# Nanobody replacements against a cyanobacterial target

The target is isopropylmalate/homocitrate/citramalate synthase from Cyanobacteriota, possibly one domain of it.

Target sequence: MEKEDFLYPRSRYYGQVKPENLVFNANLQEFAQKVNLICNLETGGKITTIEAYEEIKALWKELKKSKNSLQIDQDSSEGDTGNT

Starting nanobody, numbered sequentially: EVQLVESGGGLVKPGGSLRLSCAASGFTLSTKGNAWFRQAPGKEREFVSAISSLGITFYADSVKGRFTISRDNAKNSLYLQMNSLRAEDTAVYYCAASKSSVHLIIYAEDYDYWGQGTLVTVSS

Here is the predicted structure of the unmutated complex.
């Protein structure tokens, strides 16, 4: 009684990778690398703890702008409500 | 005063190569995201390639494998090496930079600084 095997006979693919998702993935990885660099500077005494916190906060703001600009969740449930 | 000045455009036969340069003054390219865009006659400006502050690159599918973006931080300059040129690569090429974002940016409206462009013509 395996209708699913009938209707979905093969492995699922995510289909095409949207360019925006590739770009955001790269930006997310860059964010992680820059956070690590900031932590290393703080551990090494090159910046203060407060300076490290403020730099990470600024990085987060730029990542959030990237997410919004690339409209990463555009095809999610948010599309249910809107006309342009 | 912030300026971006492109150079290196010209006439080239199909299959040929060109290297575009973009010299920046008034700010440091390497601390922010940079890109190349192009605009063919009668068409909208289109994304070609971008580079982030850490040097991560991204390319439009139409140029991937043929074009290479790079940056020389000591010369404060951005480059586009264009190989295997085709007629559809004919366009004015523009250098762009963000004033605030360190990341890859693929939409023209998100860039703050623009050069005046350099014309590339690919023709027999």

All structures and outcomes here come from computer prediction, with nothing measured in a lab.

## Trial 1

What does the binder replacement S100K do in CDR3?

Result: It is predicted to be tolerated, and the starting nanobody remains the working design. Serine only grazes target E62, so there is probably little to lose. Lysine lies near the like charge of target K65 at no evident cost.

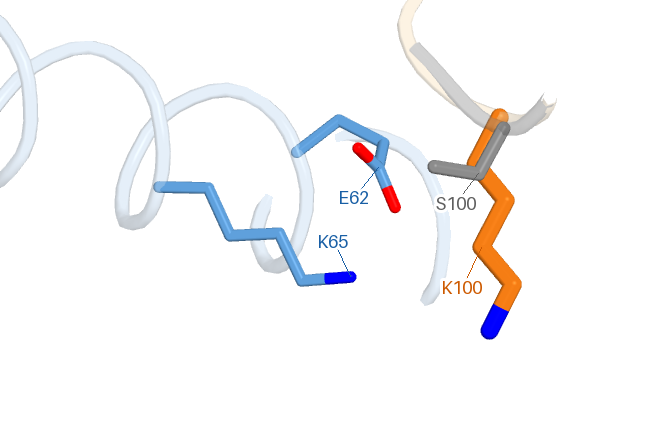
S100K beside target E62 and K65, with the old side chain gray, the new one orange and target residues blue. These views use one predicted model apiece and draw its polar contacts as dashes; the discussion ignores those that don't recur across predictions.

## Trial 2

How do H103V and L104T fare together in CDR3?

Result: Predicted binding is far weaker. Binder H103 packs against target N27, E30, F31, E62 and L63 and hydrogen-bonds to E30, while binder L104's backbone bonds to target N27. The variant cannot be placed reliably. Valine may be too small for histidine's site, but neither replacement is tested alone.

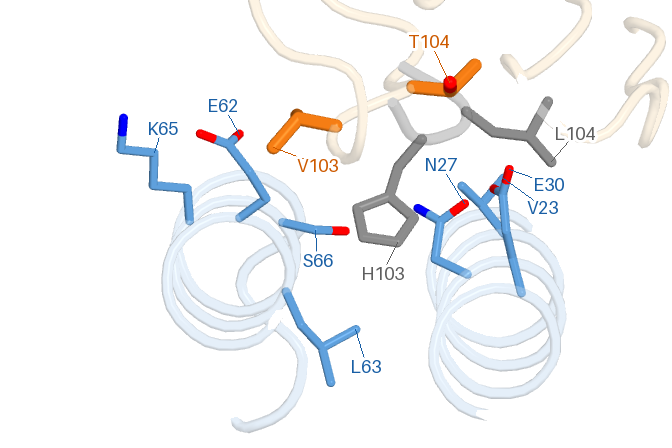
H103V and L104T overlaid on the earlier pose, near target N27, E30, E62 and L63.

## Trial 3

What happens with L54F in CDR2?

Result: The variant is predicted to bind worse. Leucine rests against target E30, Q33 and K34, with a backbone hydrogen bond to E30. Phenylalanine's contacts are uncertain, but its larger, rigid ring may fit this helical surface poorly.

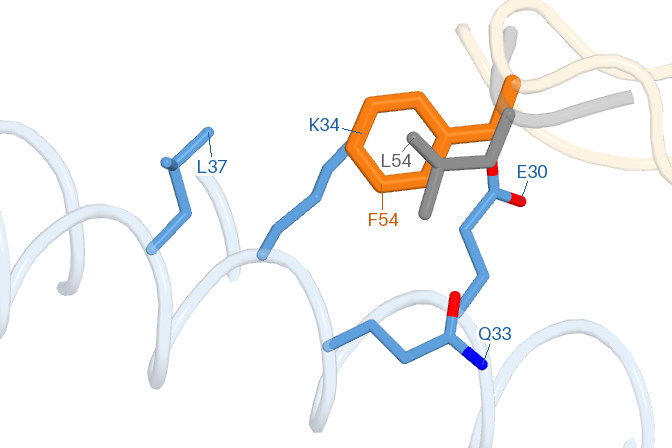
L54F beside target E30, Q33, K34 and L37.

## Trial 4

How does V102P in CDR3 affect the design?

Result: Predicted affinity rises sharply, and P102 enters the working design. Valine packs against target K34, whereas proline touches both K34 and E62. Its ring also restricts the backbone, which may hold the loop in a shape suited to this site.

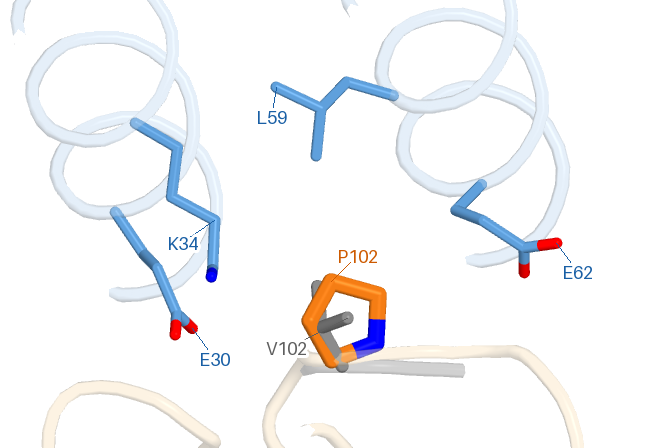
V102P among target E30, K34, L59 and E62.

## Trial 5

What comes of adding a methyl group in CDR2 with S53T?

Result: It is predicted to be severely damaging. Serine hydrogen-bonds to target K34 and, through its backbone, to target E30. Threonine keeps the backbone bond and adds another to E30, but merely packs against K34. Binder H103 also loses its bond to E30, suggesting that the methyl upsets a shared polar network.

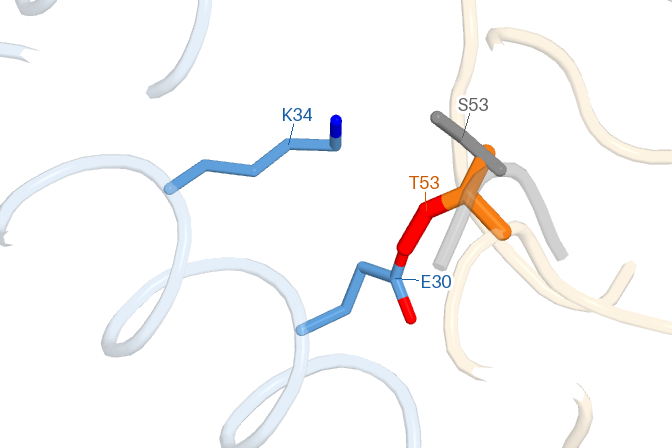
S53T beside target E30 and K34.

## Trial 6

What if L54Y in CDR2 accompanies D110N in CDR3?

Result: This is a far poorer predicted binder, with no dependable modelled position. Tyrosine puts a ring where leucine meets target E30, Q33 and K34, while asparagine replaces the charged aspartate that hydrogen-bonds to target S69. The L54F result makes the ring a suspect, but either replacement could contribute.

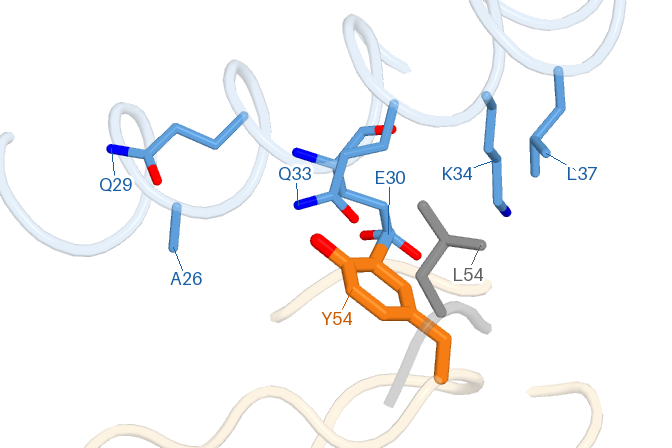
L54Y near target E30, Q33, K34 and L37.

## Trial 7

How does S53Y in CDR2 combine with S101D in CDR3?

Result: Predicted affinity falls steeply, and the new contacts are unclear. Binder S53 bonds to target E30 and K34, while binder S101 only brushes target E62. Tyrosine may crowd the first site, and aspartate may repel E62; their effects cannot be separated.

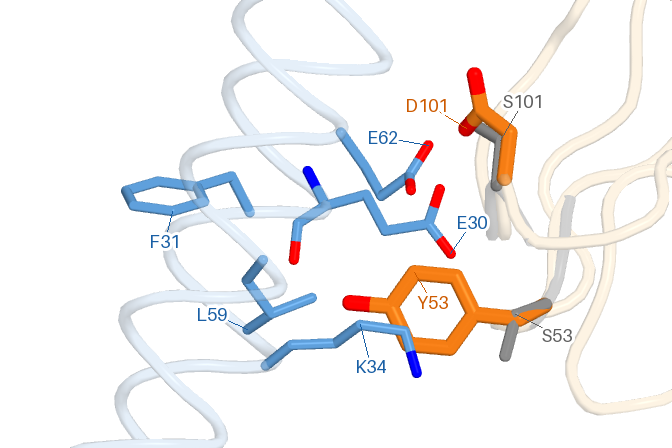
S53Y and S101D overlaid on the earlier pose, near target E30, K34 and E62.

## Trial 8

What is the effect of I106N in CDR3?

Result: Predicted binding is much weaker. Isoleucine lies against target V23 and L70, both hydrophobic. The variant has no trustworthy placement, but a polar amide is probably a poor partner for this greasy patch.

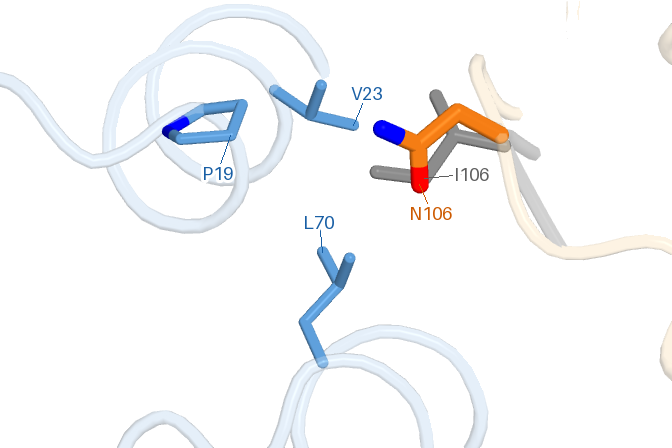
I106N overlaid on the earlier pose, near target P19, V23 and L70.

## Trial 9

What does I56N do in CDR2?

Result: It is predicted to be advantageous, and N56 joins the working design. Isoleucine packs against target E30, whereas asparagine only skims target A26 and E30. These contacts do not explain the gain, though a polar side chain may be more comfortable beside charged glutamate.

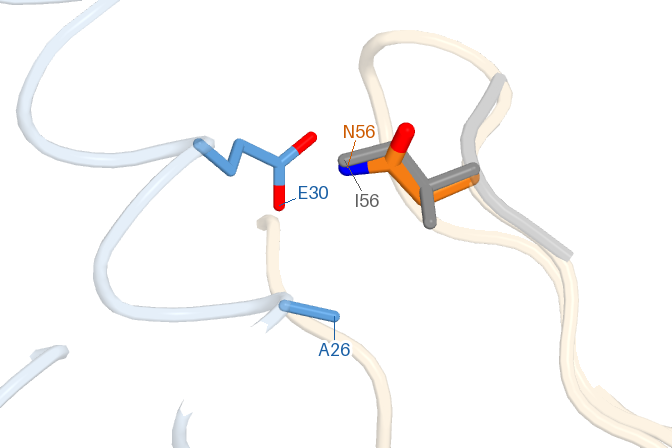
I56N beside target A26 and E30.

## Trial 10

How does the design respond to F58S in CDR2 with L104G in CDR3?

Result: It is predicted to bind far worse, and its placement becomes uncertain. Binder F58 covers target P19, L22 and V23, a hydrophobic surface that serine is unlikely to bury. Glycine may loosen the backbone through which binder L104 bonds to target N27. Either could account for the loss.

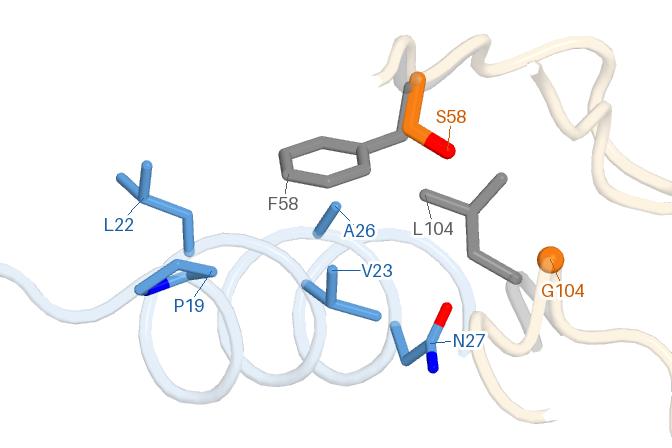
F58S and L104G overlaid on the earlier pose, near target P19, L22, V23 and N27.

## Trial 11

What follows from pairing S100T and H103F in CDR3?

Result: Predicted binding is stronger, and the working design takes both. Serine has only glancing contact with target E62 and K65, whereas threonine hydrogen-bonds to E62. Phenylalanine keeps histidine's packing against target N27, E30, F31 and E62 and adds L59 and L63, plausible partners for a nonpolar ring. Histidine's hydrogen bond to E30 disappears, but binder N56 gains one. Neither replacement can be credited alone.

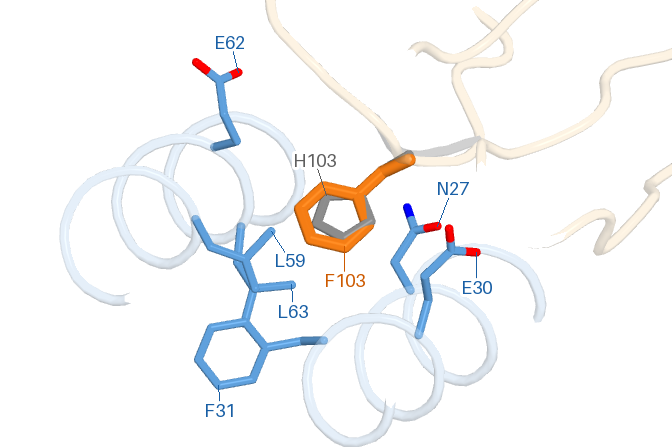
H103F among target N27, E30, F31, L59, E62 and L63.

## Trial 12

How does P102I in CDR3 compare?

Result: Predicted affinity falls. Proline contacts target K34 and E62, while isoleucine contacts target E30, K34 and L59. K34 also loses its hydrogen bond with binder S53 and its packing with binder L54, so the branched side chain may disturb how both loops sit.

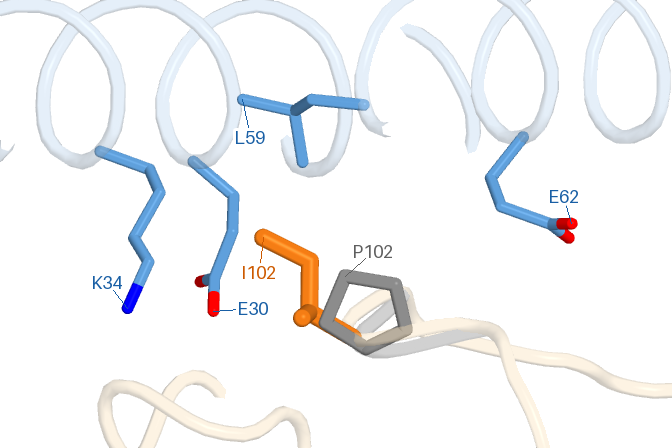
P102I among target E30, K34, L59 and E62.

## Trial 13

What do F103W and L104Q do together in CDR3?

Result: The pair is predicted to be highly damaging. Tryptophan keeps phenylalanine's packing partners and adds a hydrogen bond to the backbone of target E62, while glutamine retains leucine's backbone bond to target N27. Binder S53, however, loses its backbone bond to target E30. The larger ring might displace CDR2, but the replacements are not separated, and the contacts hardly explain so large a drop.

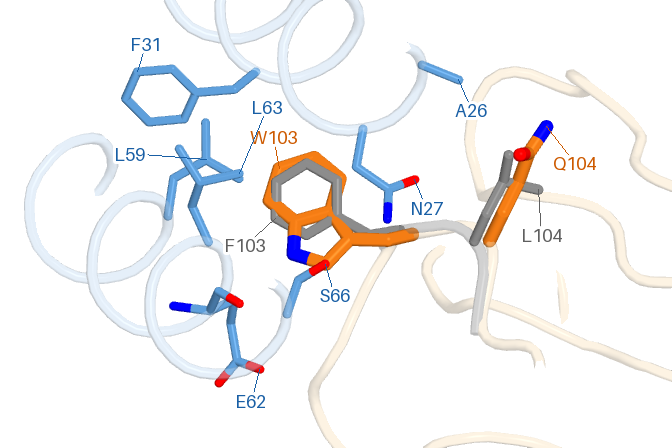
F103W and L104Q near target N27, F31, L59, E62 and L63.

## Trial 14

What happens with Y107Q in CDR3?

Result: Predicted binding is about the same, and the working design keeps Y107. Tyrosine hydrogen-bonds to target E20 and leans on target S69 and L70. Glutamine scarcely reaches S69, suggesting that those contacts bring little net benefit.

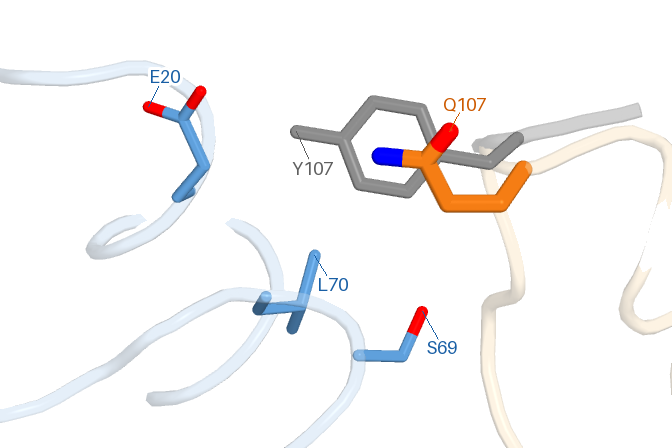
Y107Q beside target E20, S69 and L70.

## Trial 15

How does Y107R fare at the same position?

Result: It is predicted to be tolerated, and Y107 again stays. Arginine gives up the contacts with target E20 and L70, but packs against target S69 and bonds to its backbone. This position appears to accept varied polar chemistry.

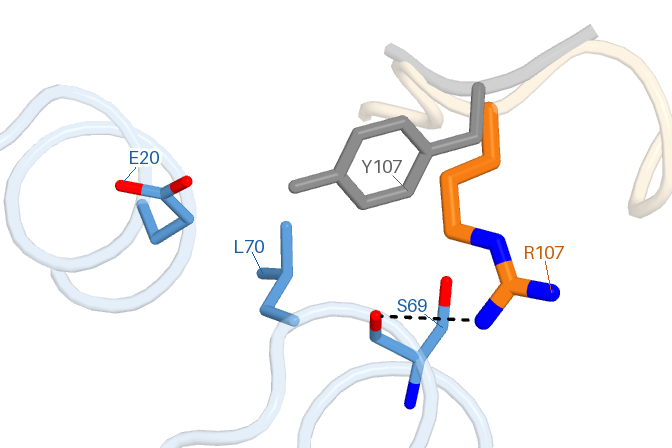
Y107R beside target E20, S69 and L70.

## Trial 16

What is the joint effect of T100G and P102V in CDR3?

Result: The variant is a poorer predicted binder. Glycine loses threonine's hydrogen bond to target E62. Valine still touches target K34 but trades proline's packing against E62 for a backbone hydrogen bond, and binder K32 gains a salt bridge to E62. Greater loop flexibility, from either replacement, may outweigh these new bonds.

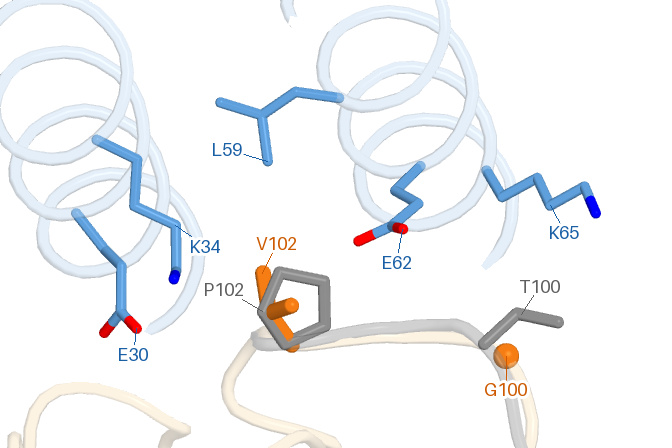
T100G and P102V near target K34, E62 and K65.

## What does this target want from a binder?

The best design overall carries I56N, S100T, V102P and H103F. Its interface is confidently modelled, and it is predicted to bind far better than the start.

Final sequence: EVQLVESGGGLVKPGGSLRLSCAASGFTLSTKGNAWFRQAPGKEREFVSAISSLGNTFYADSVKGRFTISRDNAKNSLYLQMNSLRAEDTAVYYCAASKTSPFLIIYAEDYDYWGQGTLVTVSS

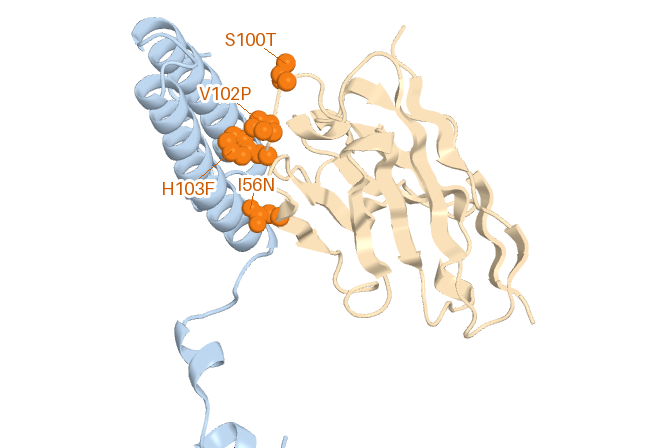
The final complex, with the target pale blue, the binder pale orange and side chains that differ from the start as orange spheres.

In CDR2, the predictions favor small polar side chains around target E30 and K34. Binder S52, S53 and N56 supply hydrogen bonds there, with L54 packing alongside. The hydrophobic patch of target P19, L22, V23 and L70 appears to want nonpolar partners such as binder F58 and I106.

In CDR3, they favor proline at 102, together with the pairing of T100, bonded to target E62, and F103, set against target F31, L59 and L63. Binder L104's backbone and D110 add bonds to target N27 and S69, respectively. Position 107 accepts tyrosine, glutamine or arginine.

The predictions argue against enlarging binder S53, an aromatic ring at 54, valine or isoleucine at 102, and asparagine at 106. Serine at 58, valine or tryptophan at 103, and replacements of L104 or D110 also look risky, though that evidence comes only from paired replacements.